Client: The target is a SWIM-type domain-containing protein from Candidatus Aenigmatarchaeota archaeon: MLREINLKYNSRIMEKLSVEIVQKGKLLVELGKVSKDLDTEKRVYFSVEGEEEEHSVIFEKGNKEWKCDCKYNSLHNRLCSHIYACMLKEKLI

The starting nanobody, numbered sequentially along its chain, is: QVQLQESGGGLVQAGESLRLSCAASGGTLSSYNMGWFRQAPGKEREFVASIRWNGTTAYAMDFVKGRFTISRDNSKNTLYLQMNSLKPEDTAVYYCAARDKRRTIHSEGKVDYWGQGTQVTVSS

Predicted complex (target, then binder):
């Protein structure tokens, strides 16, 4: 799973994943801020409570691609703490 | 409180297109994440597509991906759903939905305001 994620988010991005992103993601799960809203045959939808707003996180099952509507992911295609939290909740990492 | 009014529904043949509109009054759409839901006879209302309050990100369910496009024009206070390549399975009442811009809107239990619905019927 992690190697596929690196390929989709650029392997150098995963190698540079900050301790801050990991720690924030773990905290989001611990505080119960991640919910799975819809789990369909092809896609899973999550809501993740951020500081100012909830963010939509989507997992595309077919190509194993994660997307989040936060600026860090949507503008820069980088693995954000919201996606990381969803991976933790789904026990993919 | 915002009020939502859908229009553009009707009877069409399979393969044709329709464009639904949702006009908002009593509030401004830029305060809301917006969505479209639909309810076929005998089924529960289901999420179709959503778009962020500022228009930067939009999602659509797999069963309509590539065929339906959600968009918004905040200057006209209107939400749209362009529906192409319509199939009989798309027959349903379509609902416009709004939720505070700080909250997600991709499940029926997470909607603050509903429109009245507009009927879309697709014949073979």
């Amino acid at each position: 799973m992690l190697r596929e994620i690196n390929l989709k988010y650029n392997s150098r991005i995963m190698e540079k994943l900050s301790v801050e992103i990991v720690q924030k993601g773990k905290l989001l799960v611990e505080l119960g801020k991640v919910s799975k809203d819809l789990d369909t045959e092809k896609r899973v939808y999550f809501s993740v409570e951020g500081e100012e707003e909830e963010h939509s996180v989507i997992f595309e099952k077919g190509n194993k691609e994660w997307k989040c509507d936060c600026k860090y992911n949507s503008l820069h295609n980088r693995l954000c703490s919201h996606i990381y939290a969803c991976m933790l909740k789904e026990k993919l990492i | 409180q915002v009020q939502l009014q859908e229009s553009g529904g009707g009877l069409v043949q399979a393969g044709e297109s329709l464009r639904l509109s949702c006009a908002a009054s009593g509030g401004t759409l830029s305060s809301y994440n917006m969505g479209w839901f639909r309810q076929a006879p005998g089924k529960e209302r289901e999420f179709v597509a959503s778009i962020r309050w500022n228009g930067t990100t939009a999602y659509a369910m797999d069963f309509v991906k590539g065929r339906f496009t959600i968009s918004r024009d905040n200057s006209k206070n209107t939400l749209y759903l362009q529906m192409n390549s319509l199939k009989p399975e798309d027959t349903a009442v379509y609902y416009c939905a709004a939720r505070d811009k700080r909250r997600t809107i991709h499940s029926e239990g997470k909607v603050d305001y509903w429109g009245q619905g507009t009927q879309v019927t697709v014949s073979s």

Consultant: Every structure here, and every judgment of stronger, weaker or unchanged binding, comes from computation rather than measurement.

Client: What does R102H+R103Y+H106R do in the binder's CDR3?

Consultant: It is predicted to weaken binding greatly. Originally, Arg102 pairs its backbone with the target's Glu54, Arg103 forms a salt bridge to that glutamate, and His106 hydrogen-bonds to the target's Asp37. The mutant has no reliable pose, so what replaces these contacts is unknown. The starting design remains the running best.

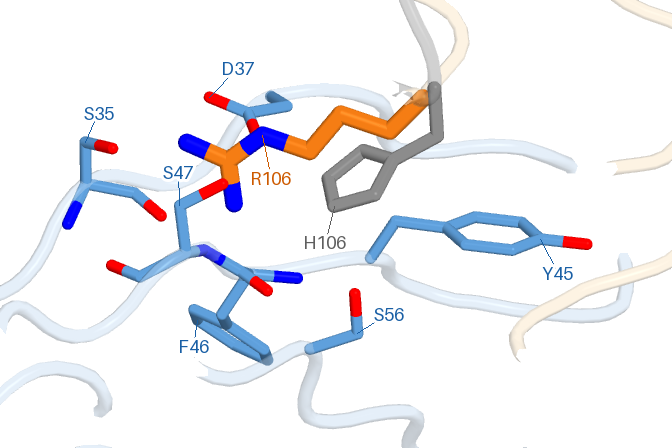
H106R is overlaid on the earlier pose near target Asp37 and Tyr45, with the old side chain gray, the new one orange and target residues blue. Here and below, any dashes link polar atoms that lie close in one sampled model; some don't hold up in repeat predictions, and the text doesn't count them.

Client: And R102H+R103Y+H106N?

Consultant: This is also predicted to weaken binding, though less severely, and is dropped. Again the pose is uncertain. Both mutants remove two positive charges beside the target's acidic Glu53 and Glu54, a plausible shared cost, but neither isolates one substitution.

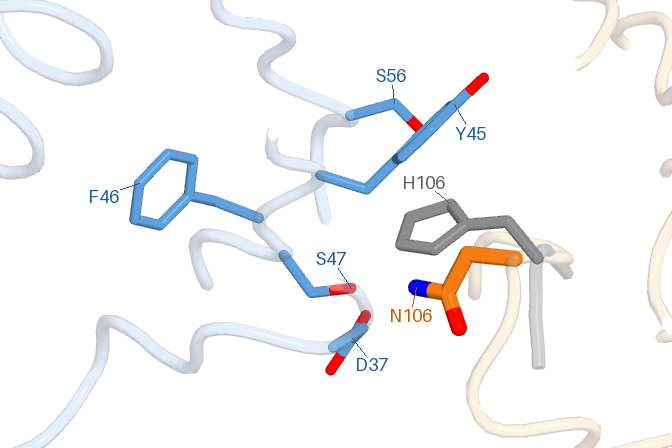
H106N is overlaid on the earlier pose near target Asp37, Tyr45 and Ser56.

Client: What about R52E+R103V+T104V?

Consultant: Predicted binding weakens sharply, so nothing carries forward. Arg52 in CDR2 normally forms salt bridges with the target's Glu53 and Asp69, which a glutamate might repel. The valines cannot supply Arg103's charge or Thr104's hydroxyl. With no dependable pose, these explanations remain inferences.

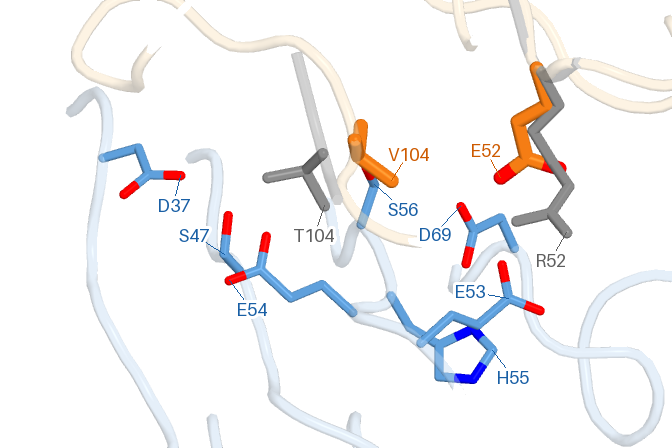
T104V and R52E are overlaid on the earlier pose near target Glu53, Glu54 and Asp69.

Client: How does A58I fare in CDR2?

Consultant: It is predicted to leave binding about the same and is not kept. Neither alanine nor isoleucine makes steady contact with the target in this pose, so the extra hydrophobic surface apparently goes unused.

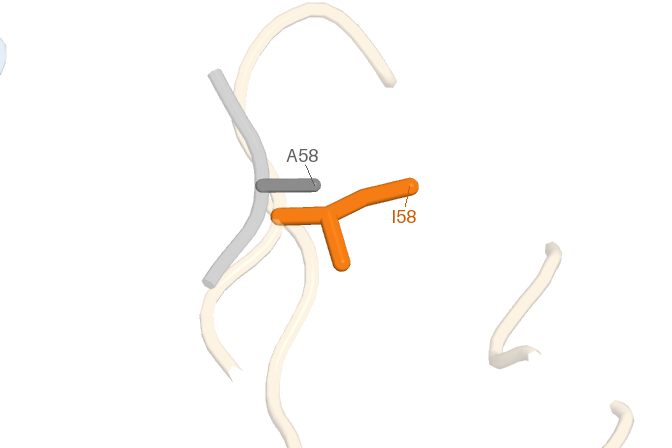
A58I is shown with no target residue close enough to draw.

Client: And next door, T57S?

Consultant: Predicted binding is essentially unchanged, and the starting design stays. The binder's Thr57 only grazes the target's Asp69 and Ser74, and serine still brushes Asp69. The missing methyl group seems to matter little here.

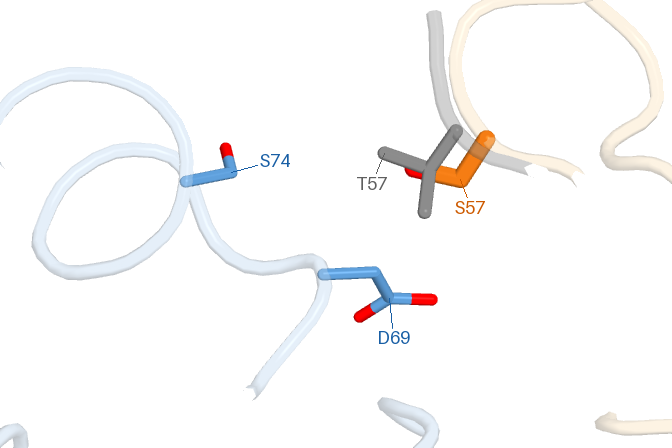
T57S is shown with target Asp69 and Ser74.

Client: What about a larger residue there, T57Y?

Consultant: This too is predicted to preserve binding, and it is set aside. Tyrosine reaches the target's Lys71 and rests against it, but the added contact brings no evident benefit.

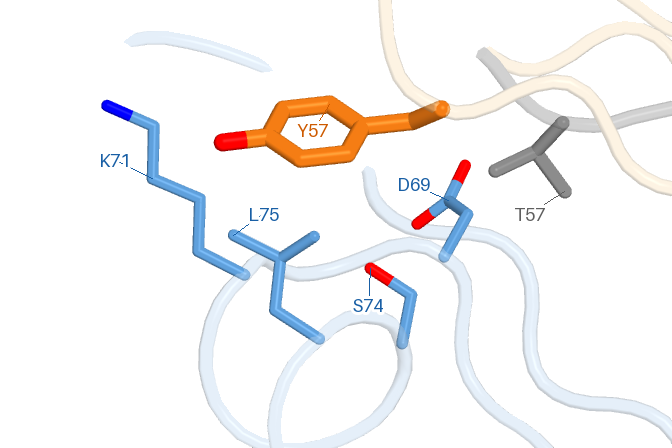
T57Y is shown with target Asp69, Lys71, Ser74 and Leu75.

Client: What happens with A58I+T104A+G109R?

Consultant: The mutant is predicted to strengthen binding greatly and becomes the running best. The pose shifts, and the binder's Ile58 now nestles against the target's Ser56, Ile58, Lys67, Cys68 and Asp69. In CDR3, Ala104 gives up threonine's side-chain hydrogen bonds to the target's Ser47 and Glu54 but keeps the backbone bond to Glu54. Arg109 only skims the target's Leu38.

CDR2 also gains hydrogen bonds, from Arg52 to the target's Glu54 backbone, Trp53 to its Glu53, and Thr56 to its Asp69 backbone. Since A58I alone changes little, the isoleucine probably needs this new pose to be useful.

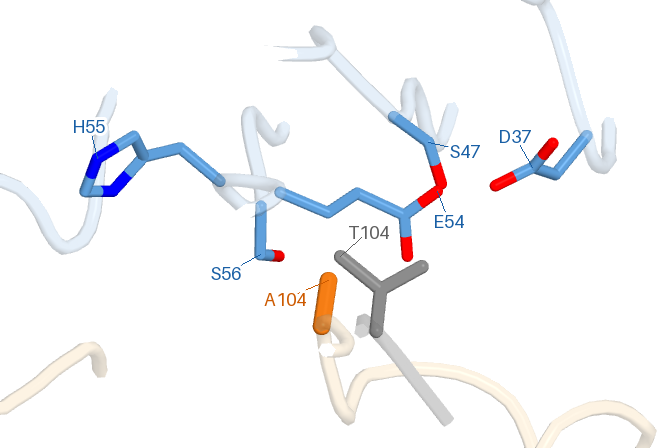
T104A is shown with target Ser47, Glu54, His55 and Ser56.

Client: What if A104T puts the threonine back?

Consultant: That is predicted to weaken binding, so alanine stays. Threonine regains its hydrogen bonds to the target's Ser47 and Glu54, but the pose moves and the binder's framework Phe47 leaves the target's Tyr45 and Ile58. This reversal isolates a benefit of alanine: a small side chain may let the whole binder seat better, outweighing those hydrogen bonds.

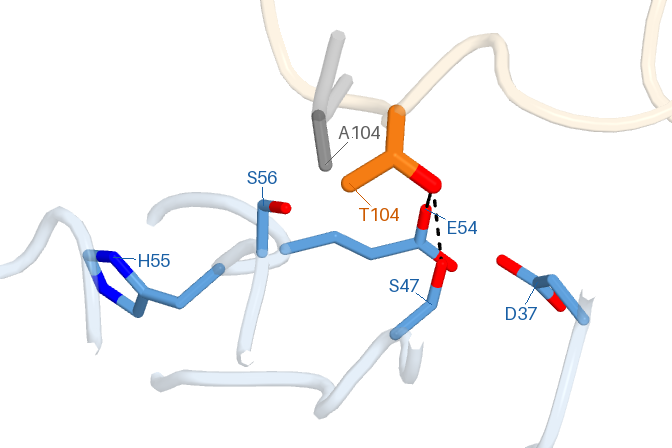
A104T is shown with target Ser47, Glu54 and Ser56.

Client: How about T56S in CDR2?

Consultant: A large weakening of binding is predicted, and the running best holds. The binder's Thr56 hydrogen-bonds to the target's Asp69 backbone and lies against its Lys71 and Leu75. Serine keeps no steady contact, and the pose shifts. Threonine's methyl group may both provide packing and orient the hydroxyl.

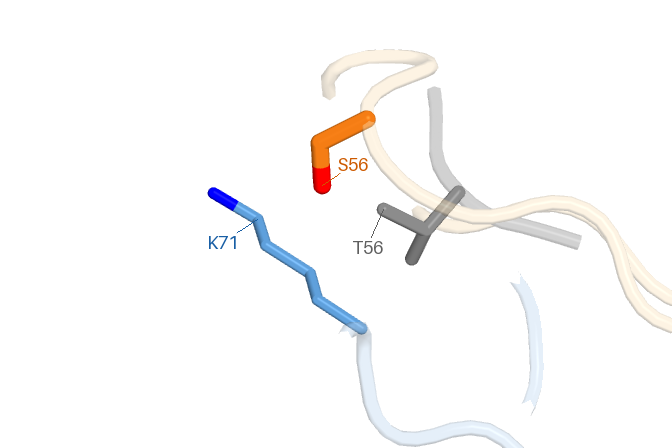
T56S is shown near target Lys71, with the old binder laid onto the new pose.

Client: And E108G in CDR3?

Consultant: It is predicted to strengthen binding, making this the running best. Neither residue touches the target steadily, so direct contacts don't explain the gain. Removing a negative charge near an acidic surface, or freeing the loop, could help. Elsewhere, the binder's Thr57 gains a backbone hydrogen bond to the target's Ser74, while His106 loses its bond to the target's Asp37.

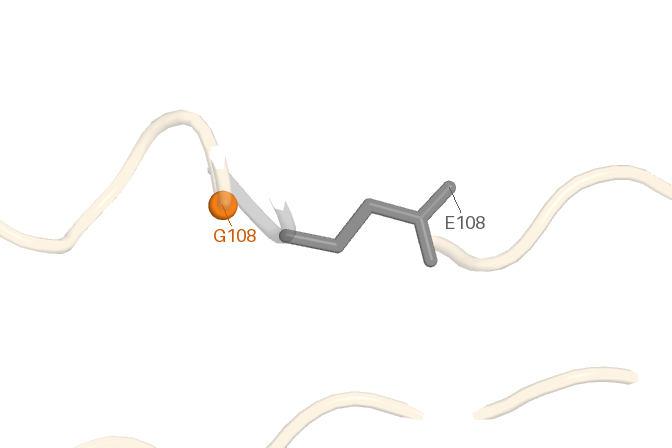
E108G is shown with no target residue near enough to draw.

Client: What does R52G do?

Consultant: It is predicted to weaken binding greatly and is discarded. Glycine loses Arg52's salt bridges to the target's Glu53 and Asp69 and its hydrogen bond to the Glu54 backbone. The pose shifts, and the binder's Trp53 loses Glu53 too. The arginine appears to anchor CDR2 between these acidic residues.

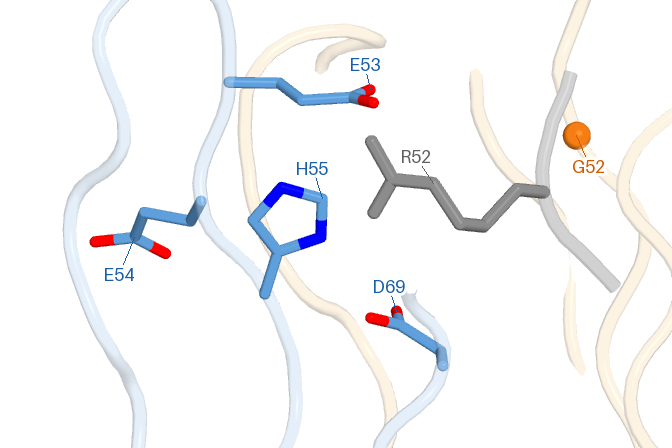
R52G is shown with target Glu53, Glu54 and Asp69.

Client: And T57G?

Consultant: Binding is predicted to weaken markedly, so Thr57 stays. Its backbone hydrogen bond to the target's Ser74 disappears, as does neighboring Thr56's bond to the target's Asp69. Serine and tyrosine are tolerated here in the starting design, so glycine's flexibility may be unsettling the loop, although the differing poses limit that comparison.

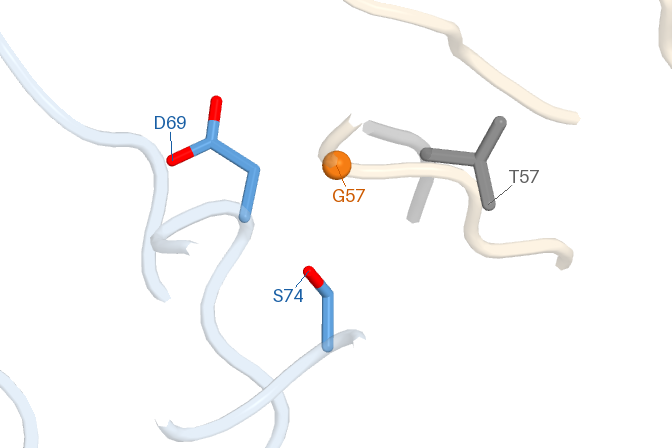
T57G is shown with target Asp69 and Ser74.

Client: What about R52T+R103I+R109E?

Consultant: The prediction is much weaker binding, and the running best stands. The binder's Thr52 still touches the target's Asp69 but cannot form salt bridges. Ile103, like the arginine it replaces, only brushes the target's Glu54. Glu109 loses Arg109's hydrogen bond to the target's Asp37 backbone. Removing three positive charges and adding a negative one probably suits this acidic face poorly.

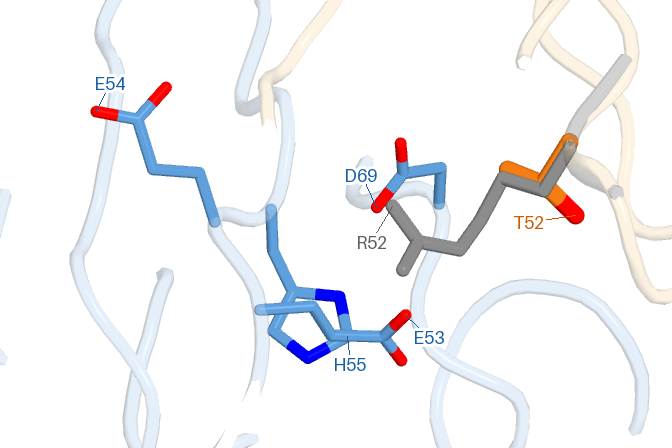
R52T is shown with target Glu53, Glu54 and Asp69.

Client: How does R52G+T56S+K101R fare?

Consultant: It is predicted to weaken binding greatly and is not retained. The binder's Gly52 and Ser56 both lose steady contact, and the pose moves, as with each substitution alone. Arg101 in CDR3 grazes the target's Glu53 just as lysine does, offering no apparent compensation.

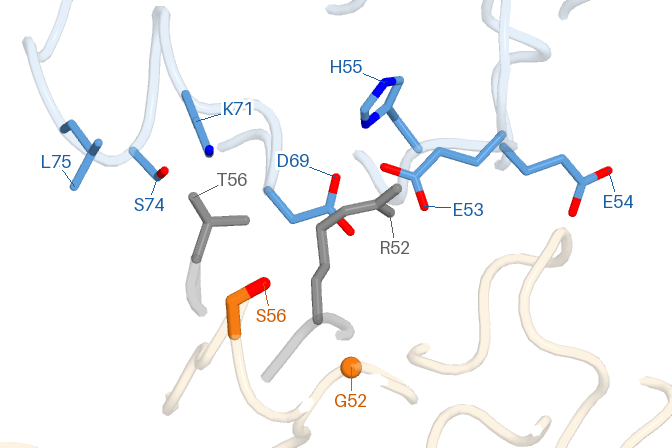
R52G and T56S are shown with target Glu53, Asp69 and Lys71.

Client: And R52H+W53K+T56Q, all in CDR2?

Consultant: Predicted binding weakens substantially, so these are left behind. Lys53 trades tryptophan's hydrogen bond and packing for a salt bridge with the target's Glu53. His52 touches the target's Glu53 and Asp69 without salt bridges, and Gln56 packs broadly but lacks threonine's bond to the Asp69 backbone. General contact seems a poor replacement for these specific bonds, though the individual effects cannot be separated.

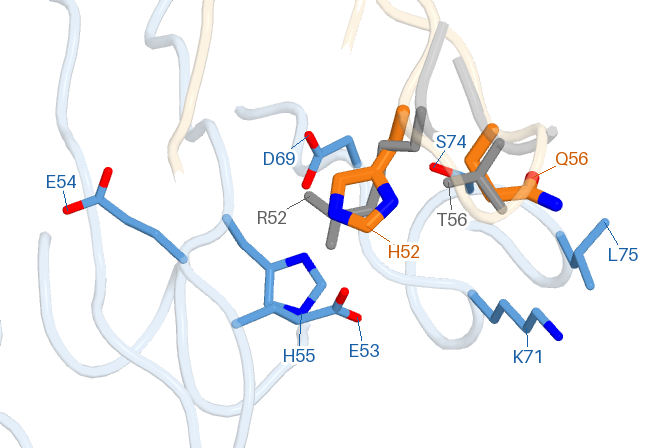
T56Q and R52H are shown with target Glu53, Asp69, Lys71 and Leu75.

Client: What about T56G+A104V+R109G?

Consultant: This mutant is predicted to weaken binding greatly and is dropped. The binder's Gly56 loses the target's Asp69 and Lys71, and Gly109 loses the hydrogen bond to its Asp37 backbone. Val104 keeps the backbone bond to the target's Glu54, but the pose shifts. Valine is branched like threonine and may fit similarly poorly, although either glycine could account for the loss.

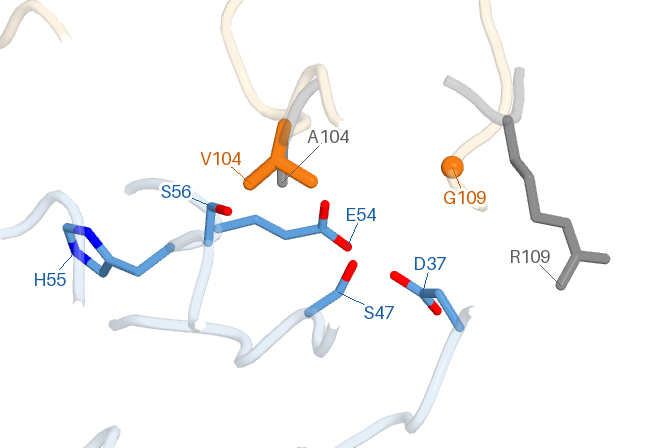
A104V and R109G are shown with target Asp37, Glu54 and Ser56.

Client: And S107P in CDR3?

Consultant: It is predicted to strengthen binding and becomes the running best. Serine touches the target's Asp37 and Tyr45, whereas proline rests only on Tyr45. Its nonpolar ring suits an aromatic neighbor and may stiffen the loop. The binder's framework Asp62 also gains salt bridges to the target's Lys42 and Arg43, while framework Glu46 loses one to Arg43.

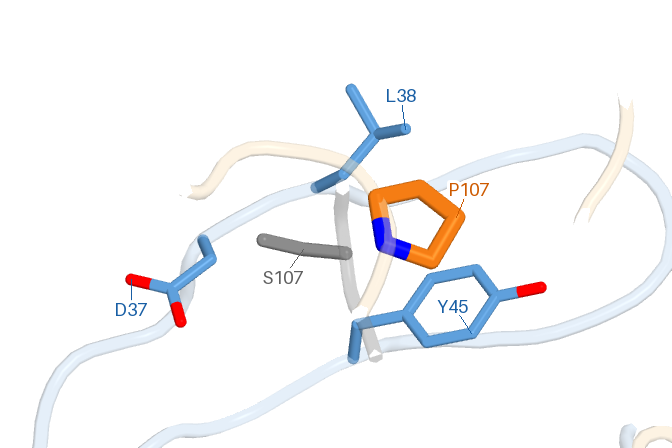
S107P is shown with target Asp37, Leu38 and Tyr45.

Client: Which design is best overall?

Consultant: The one carrying A58I+T104A+S107P+E108G+G109R, which has a confidently modelled interface and is predicted to bind far more strongly than the start: QVQLQESGGGLVQAGESLRLSCAASGGTLSSYNMGWFRQAPGKEREFVASIRWNGTTIYAMDFVKGRFTISRDNSKNTLYLQMNSLKPEDTAVYYCAARDKRRAIHPGRKVDYWGQGTQVTVSS

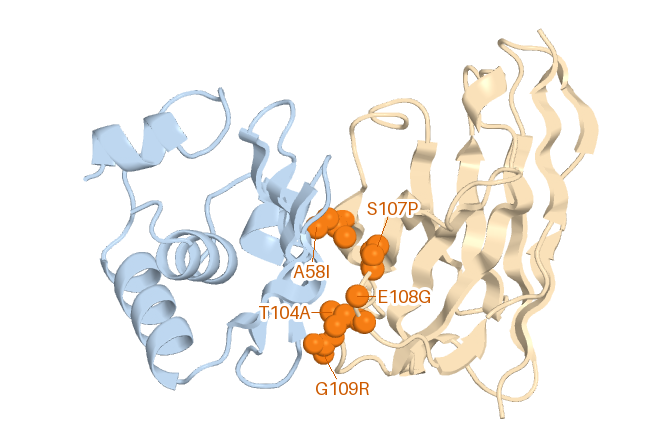
The final complex shows the target pale blue, the binder pale orange and the side chains that differ from the start as orange spheres.

Client: What does this target want from a binder?

Consultant: The predictions favor positive charge facing its Asp37, Glu53, Glu54 and Asp69. The binder's Arg52 has the clearest support, and Arg103 and Arg109 also form salt bridges in the final model. In CDR2, they favor Thr56 for its hydrogen bond and close packing, alongside Trp53 on the target's Glu53 and hydrophobic Ile58 against its strands.

In CDR3, they favor small Ala104, whose backbone joins that of Arg102 in bonding to the target's Glu54, together with Pro107 on its Tyr45 and glycine over glutamate at 108. The binder's His106 supplies further hydrogen bonds, while its framework adds aromatic packing through Phe47 and salt bridges through Asp62.

The predictions argue against stripping arginines from the interface, shrinking the binder's Thr56, placing glycine at its position 57, or restoring threonine at 104, even though that adds hydrogen bonds.